# An antibody interface on TRIM40

A leucine flanked by cysteines stands out in this site, where the starting antibody surrounds it with side chains from both its heavy and light chains. The target is the E3 ubiquitin ligase TRIM40 from the nasuta subgroup, possibly a single domain of it.

Target sequence: MNADSDVCPICLCPKRRIVSIRCKHTFCKNCLKDYYAISDVKTCPMCRAPFEYYIRESFGSIRIVFLN

Starting antibody Fv: VH: EVQLVESGGGLVQPGGSLRLSCAASGFPFKYYHINWVRQAPGKGLEWVGFIRNISPRDTTEYSTSVKGRFTISRDNSKNTLYLQMNSLRAEDTAVYYCARGLLGNYADFWGQGTLVTVSS VL: DIQMTQSPSSLSASVGDRVTITCRASSSNNFLHWYQQKPGKAPKLLIYDTSNLQSGVPSRFSGSGSGTDYTLTISSLQPEDFATYYCQQFEGMQLTFGQGTKLEIK

In silico complex, binder last:
């Protein structure tokens, strides 16, 4: 799975409501939240970097949302 | 406890059809991709196909050896995966396993398999 | 068609030996997975993401590699390690398995 793919590496479908994490990989928002809750390892599906929040851009602003 | 239990295997003639089931329990089934993997007697593992988790609904991928003949489906309300096999050939003789994966890139739990024999 | 090549196809070794099994992927891949299958049983995940041990797997198992070349190592072979070992990658929306390596204990 390529780092900048249009496909979410969690659901294996086109990304929707895209968010990023600190390593800059992107995912569907709901897929990332569900993965974080279910996964024991809590690392990026693409590069295995640990994370605890995601980043969302909205209306020209950036929001950080903690998952823990 | 996580469980995957395959059923529906048996003897069938070439050109026939058979439907396998995989009953899942002990985990949130709808969030997992589920694979079918088969193993002919004395041979290695061969991926058959998978069905994605809940999004988008019920999309599948198949190996070229079975595409057009096999159909994977799931019923998340019953925690059950299905494999419909049509136009069966002798080369489809194998033990069929279901196997789950959270991200789709590997399978962390496997059922014990069900034997399908295609023979005249 | 994506093909993975395992080496050797089979080997015999003694209890206590260090055993290495290799897997060559047909294309570059950052993550490779290993399974153990004992006779008459379903496969069991040993190592995911190249080097991470699955829960309950003894520490004598380890994995390494990058690009197209990957290894599974058993540091001190035990009698219960008699099995066939498969590597696996995910690419192009499909799982691809190596042909297997049968390990026999002397």
């Amino acid at each position: 799975m390529n780092a900048d793919s249009d496909v979410c590496p969690i659901c294996l479908c086109p990304k929707r409501r895209i968010v990023s994490i600190r390593c800059k990989h992107t995912f569907c928002k709901n897929c990332l939240k569900d993965y974080y809750a279910i996964s024991d390892v809590k690392t990026c599906p693409m590069c295995r970097a640990p994370f605890e929040y995601y980043i969302r851009e909205s209306f020209g602003s950036i929001r950080i949302v903690f998952l823990n | 406890e996580v469980q995957l239990v395959e059923s529906g295997g048996g003897l069938v003639q070439p050109g026939g059809s058979l439907r396998l089931s995989c009953a899942a329990s002990g985990f949130p089934f709808k969030y997992y991709h589920i694979n079918w993997v088969r193993q002919a007697p004395g041979k290695g593992l061969e991926w058959v196909g998978f069905i994605r988790n809940i999004s988008p609904r019920d999309t599948t991928e198949y190996s070229t050896s079975v595409k057009g003949r096999f159909t994977i489906s799931r019923d998340n309300s019953k925690n059950t995966l299905y494999l419909q096999m049509n136009s069966l050939r002798a080369e489809d003789t194998a033990v069929y396993y279901c196997a789950r994966g959270l991200l789709g890139n590997y399978a962390d739990f496997w059922g014990q398999g069900t034997l399908v024999t295609v023979s005249s | 068609d994506i093909q993975m090549t395992q080496s050797p196809s089979s080997l015999s070794a003694s209890v206590g030996d260090r055993v290495t099994i290799t897997c060559r992927a047909s294309s570059s891949n950052n993550f490779l997975h290993w399974y153990q299958q004992k006779p008459g049983k379903a496969p069991k995940l040993l190592i995911y993401d190249t080097s991470n041990l699955q829960s309950g797997v003894p520490s004598r198992f380890s994995g390494s590699g990058s690009g197209t070349d990957y290894t599974l190592t058993i540091s001190s072979l035990q009698p219960e390690d008699f099995a066939t070992y498969y590597c696996q990658q995910f690419e192009g929306m499909q799982l691809t398995f190596g042909q297997g390596t049968k390990l026999e204990i002397k």

That leucine is target L12. Nearby, the target presents a helix carrying D34, Y35 and I38, and a loop carrying P45, M46 and R48. Antibody residues are marked heavy or light, and numbering is sequential along each chain.

All structures and binding effects here are computed, with nothing measured. Each variant is made from the incumbent, the best design so far, and compared with it.

## The target helix and its surroundings

Heavy Y32->Q in CDR-H1 with heavy L102->D in CDR-H3 is predicted to bind far worse. In the starting design, heavy Y32 grazes target I38, and heavy L102 rests against target Y35, I38 and S39. The variant yields no reliable pose. A carboxylate plausibly suits this largely nonpolar patch poorly, though the two effects cannot be separated.

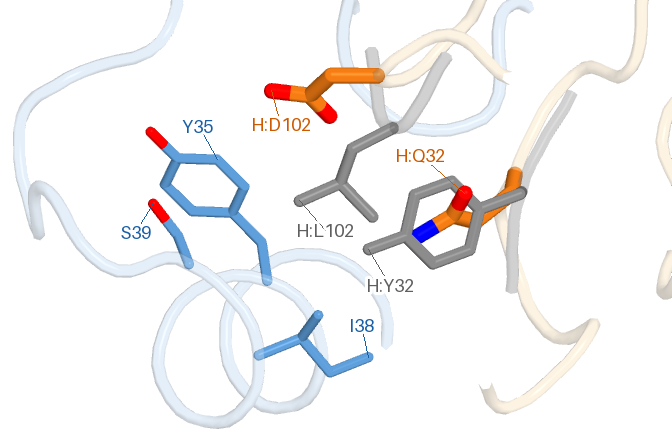
Heavy L102->D and Y32->Q are laid onto the earlier pose near target Y35, I38 and S39, with old side chains gray, new ones orange and target residues blue. Only one of the repeated predictions is pictured each time, with dashes for its possible hydrogen bonds; a bond that most other predictions lack is treated as absent in the text.

Heavy S55->N in CDR-H2 with light F31->L in CDR-L1 ranks better and becomes the incumbent. The serine only brushes target C11 and C13, whereas the longer asparagine hydrogen-bonds to target D34. Light 31 loses its packing against target R48, which gains a hydrogen bond from heavy Y106. Heavy Y32 and P56 also settle against target I38 and C11, respectively. The bond to the helix is a plausible source of the gain, but neither mutation is tested alone.

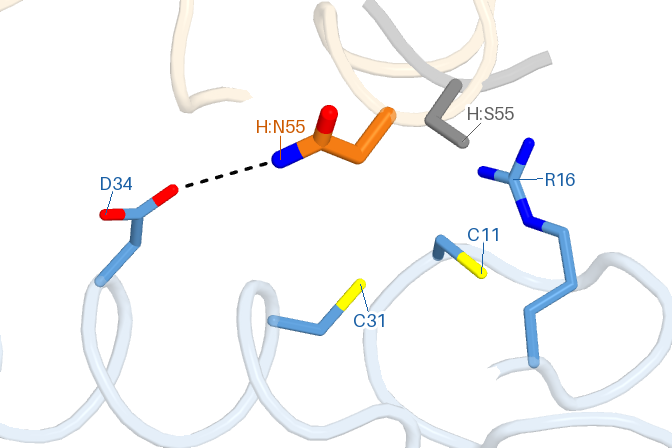
Heavy S55->N is shown with target C11, R16, C31 and D34.

Heavy N55->A with heavy L102->F is computed to be strongly unfavorable. Alanine cannot keep the hydrogen bond to target D34, and phenylalanine holds target Y35 while losing I38 and S39. Heavy Y32 and Y106 also lose their contacts, although heavy N53 and N105 gain some. Both mutations appear to loosen the hold on the helix.

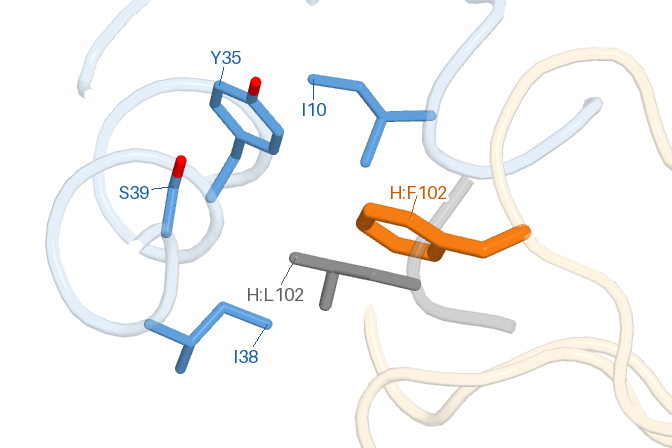
Heavy L102->F is shown with target I10, Y35, I38 and S39.

## The leucine loop and the R48 edge

The CDR-H2 pair heavy N53->H and P56->Y ranks far worse. In the incumbent, heavy N53 lightly touches target I10 and C11, and heavy P56 lies against target C11 and C13. Larger rings may crowd this loop, but the variant has no dependable pose to confirm it.

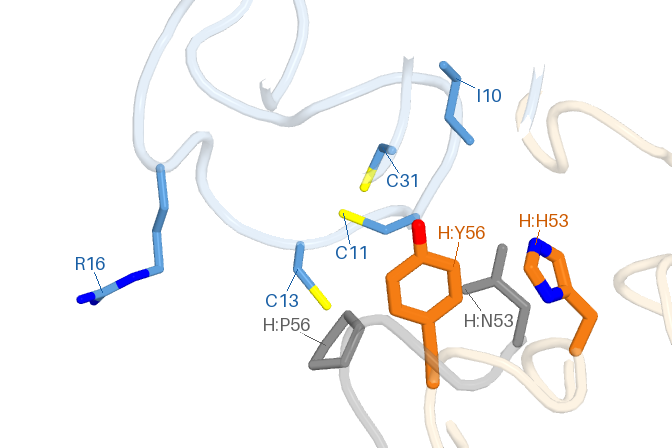
Heavy N53->H and P56->Y appear near target I10, C11 and C13.

Combining heavy Y32->S with light Y48->R, a framework mutation, gives a variant predicted to bind much worse. The two tyrosines contact target I38 and R48, respectively, and their replacements cannot be placed with confidence. Lost aromatic packing could contribute, as could a new positive charge near target R48.

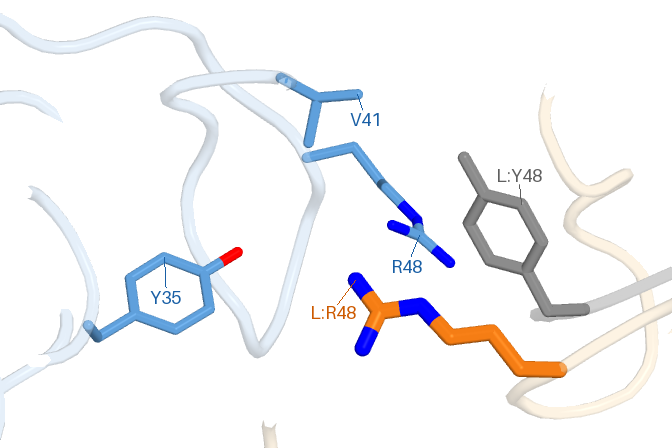
Light Y48->R is shown with target Y35, V41 and R48.

Heavy F50->Y in CDR-H2 with light Y48->W is computed to be highly unfavorable. The original rings meet target L12 and R48, respectively, and again no trustworthy pose emerges. Keeping both positions aromatic is evidently not enough, but the contacts do not reveal which change is costly.

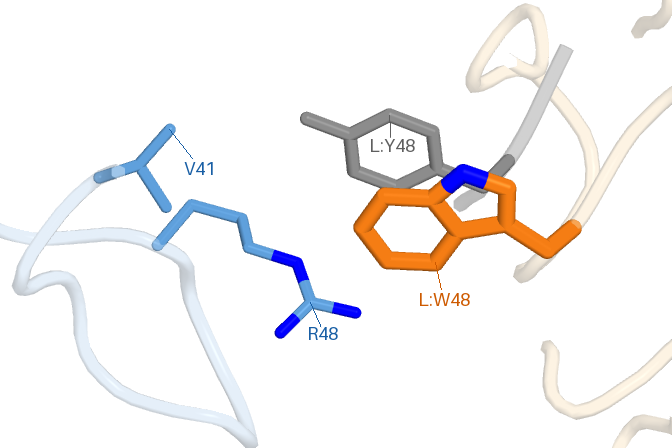
Light Y48->W appears beside target V41 and R48.

With heavy G104->R in CDR-H3 and light L31->F, the design is predicted to bind better, and both mutations are carried forward. The glycine hardly reaches target L12, while the arginine hydrogen-bonds to the backbone of target P45, despite lying near the like charge of target R48. Light L31 has no stable contact, but the restored phenylalanine lies against target M46.

Heavy N105 also joins the packing around target L12, while heavy L102 releases target I38 and S39 and heavy Y106 loses its hydrogen bond. A better hold on target P45 and M46 may outweigh these losses, with credit belonging to the pair.

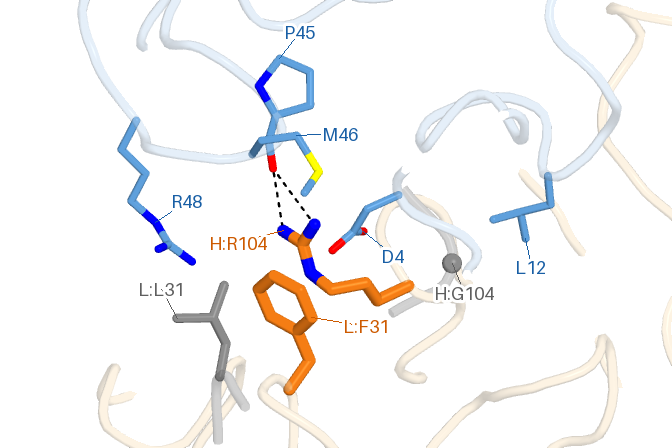
Heavy G104->R and light L31->F are shown with target L12, P45, M46 and R48.

## The prolines of CDR-H1 and CDR-H2

Heavy P28->V in CDR-H1 ranks about the same, so the incumbent stays. Proline contacts target I38, whereas valine finds no lasting partner. This contact seems to contribute little.

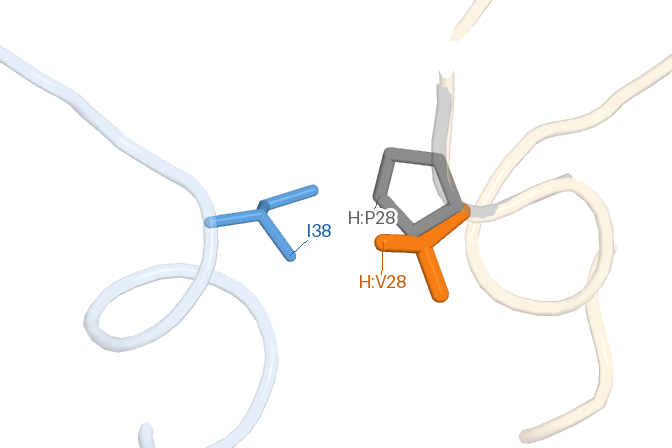
Heavy P28->V appears beside target I38.

Heavy P56->G is computed to be favorable and enters the incumbent. Proline sits against target C11 and C13, which glycine scarcely touches, but its neighbors gain: heavy N53 hydrogen-bonds to the backbone of target I10, and heavy N55 meets target C31. Heavy R104 is no longer close to target R48, although heavy R57 approaches the like charge of target R16 and heavy Y32 leaves target I38.

Glycine is small and permits backbone angles that proline forbids, so it probably lets CDR-H2 settle more comfortably. A residue can matter through the way it positions its neighbors.

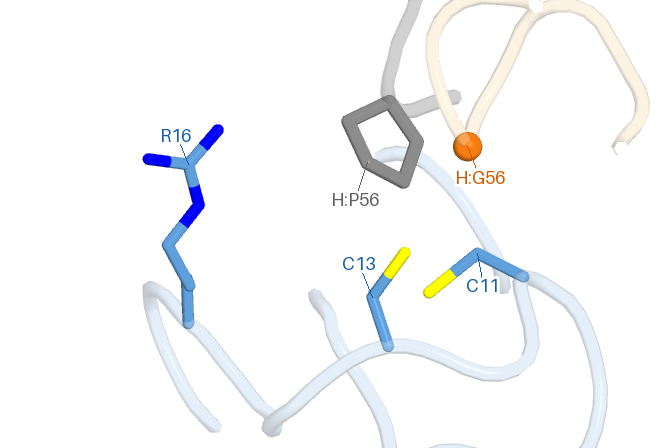
Heavy P56->G is shown with target C11, C13 and R16.

## Around target I10 and L12

Heavy L103->M in CDR-H3 with light Y48->V leaves predicted binding about unchanged and is not kept. Leucine spans target I10, Y35 and P45, while methionine retains only P45. Light 48 skims target R48 both before and after. New packing of heavy R104 against target M46 may offset some of the loss.

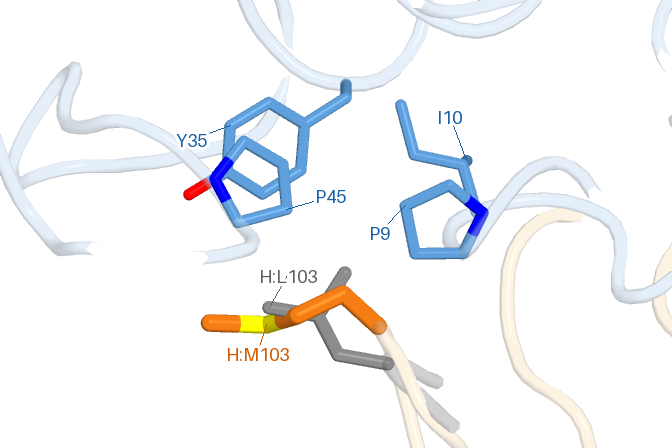
Heavy L103->M is shown with target P9, I10, Y35 and P45.

Heavy H33->S in CDR-H1 ranks worse. Histidine hydrogen-bonds to the backbone of target I10 and fits against target C11 and L12, whereas serine only grazes L12. Heavy N53 loses its backbone bond too, and heavy L102 leaves target Y35. Serine is polar but apparently too short to do the ring's work.

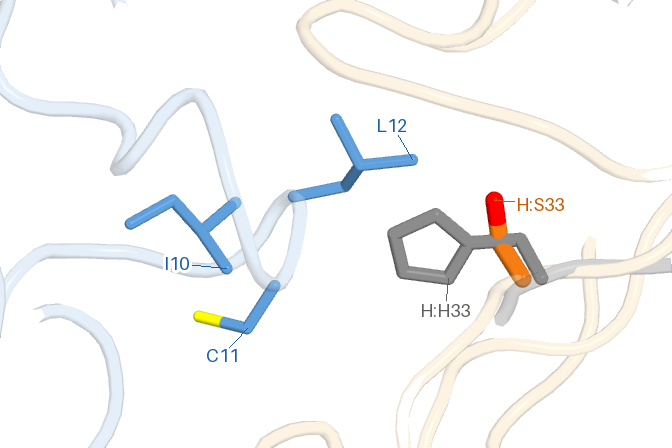
Heavy H33->S appears with target I10, C11 and L12.

Light F90->W in CDR-L3 is computed to be roughly neutral, and the incumbent stands. Either ring rests against target L12, although the variant loses the bond from heavy N53 to target I10. The larger ring seems tolerated without adding anything.

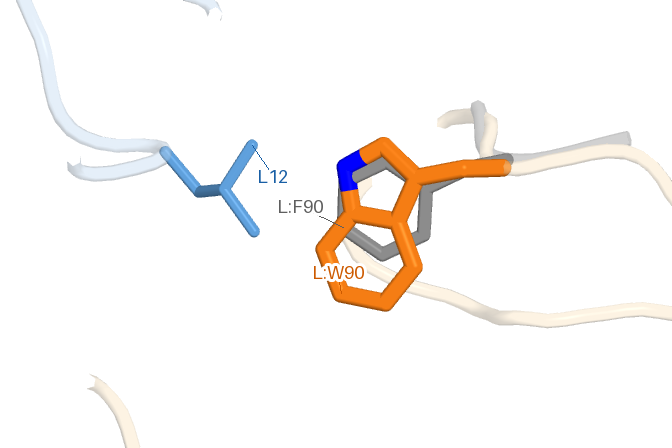
Light F90->W is shown beside target L12.

The variant with heavy H33->L and G56->V is predicted to bind far worse. Leucine keeps contact with target L12 but loses C11 and the hydrogen bond to I10. Valine restores packing against target C11 and C13, yet heavy N53 loses its backbone bond and heavy L102 leaves target Y35. This fits a preference for histidine and glycine at these positions, without showing the share of each.

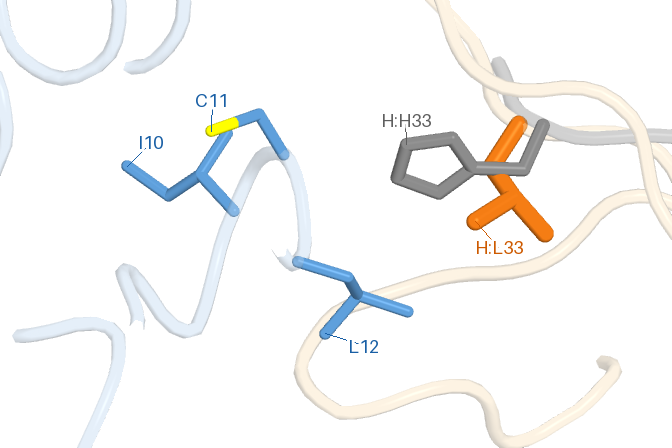
Heavy H33->L appears with target I10, C11 and L12.

## Where CDR-H2 meets the helix

Heavy N55->Y ranks far worse. Asparagine contacts target C31 and hydrogen-bonds to D34, while tyrosine lies against target I10, C11 and D34 without that bond. Heavy Y31 comes away from target D34, and heavy L102 and L103 from target Y35. The bulky ring likely disturbs the fit along the helix, at a cost that new contacts elsewhere do not repay.

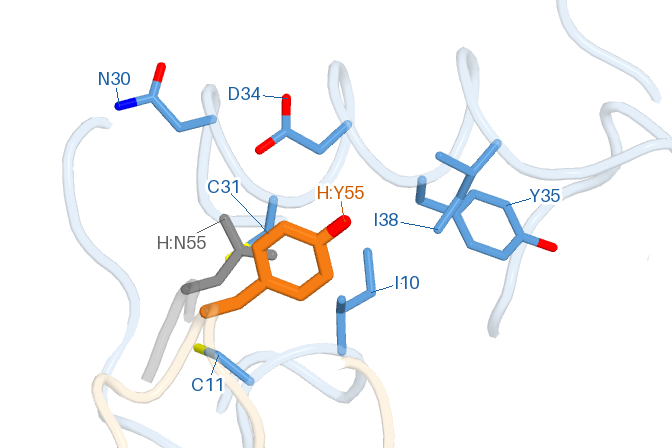
Heavy N55->Y is shown with target I10, C11, C31, D34 and Y35.

Heavy N55->L with heavy R57->W is computed to be strongly unfavorable. Leucine resembles asparagine in size and touches target C31 and D34, but its side chain cannot hydrogen-bond. Tryptophan removes the like-charge pairing and lies against target C13 and R16, while heavy L102 loses target Y35. The missing bond to target D34 is a reasonable suspect, although tryptophan may share the blame.

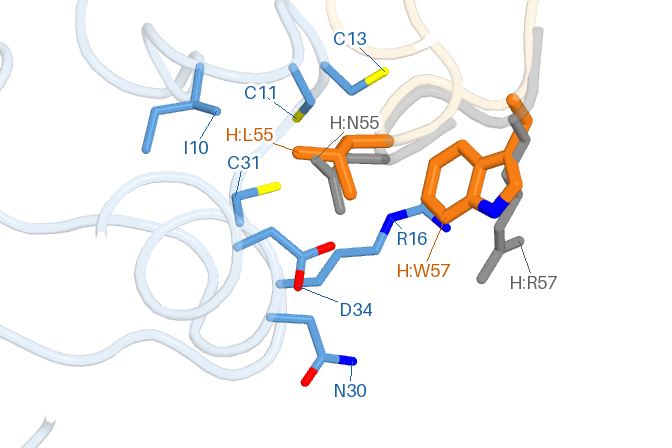
Heavy N55->L and R57->W appear with target C13, R16, C31 and D34.

## The whole interface

The best design carries heavy S55->N, P56->G and G104->R, with light F31 back as it began. It ranks far better than the start, and its interface is predicted with confidence.

Final sequence: VH: EVQLVESGGGLVQPGGSLRLSCAASGFPFKYYHINWVRQAPGKGLEWVGFIRNINGRDTTEYSTSVKGRFTISRDNSKNTLYLQMNSLRAEDTAVYYCARGLLRNYADFWGQGTLVTVSS VL: DIQMTQSPSSLSASVGDRVTITCRASSSNNFLHWYQQKPGKAPKLLIYDTSNLQSGVPSRFSGSGSGTDYTLTISSLQPEDFATYYCQQFEGMQLTFGQGTKLEIK

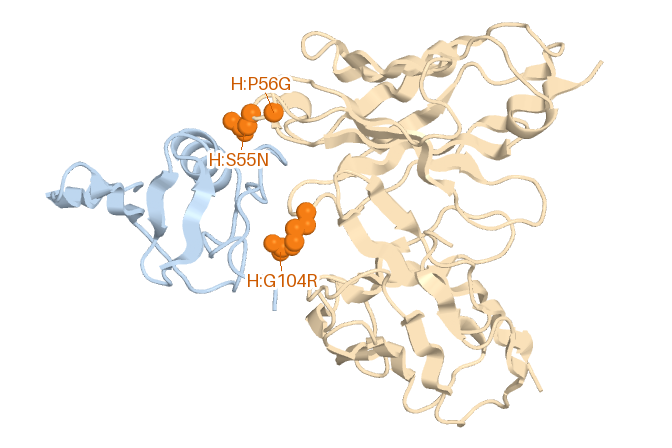
The final complex shows the target in pale blue and the binder in pale orange, with side chains that differ from the start as orange spheres.

The predictions favor a largely hydrophobic enclosure for target L12, including heavy F50, light M93 and an aromatic ring at light 90. Beside it, heavy H33 and R52 combine packing with hydrogen bonds to the target backbone. At the helix, they favor a compact hydrogen-bond donor for target D34, heavy N55, followed by glycine, while heavy Y31, L102 and L103 cover the nonpolar surface. Heavy R104 and light F31 are favored as a pair at target P45 and M46.

Heavy 28 and 103 and light 90 tolerate the nonpolar replacements tried. The predictions argue against removing the hydrogen bonds of heavy H33 and N55 or filling heavy 56 with a side chain. Less certainly, because the evidence comes from paired mutations, they also discourage charge or extra bulk at heavy 102.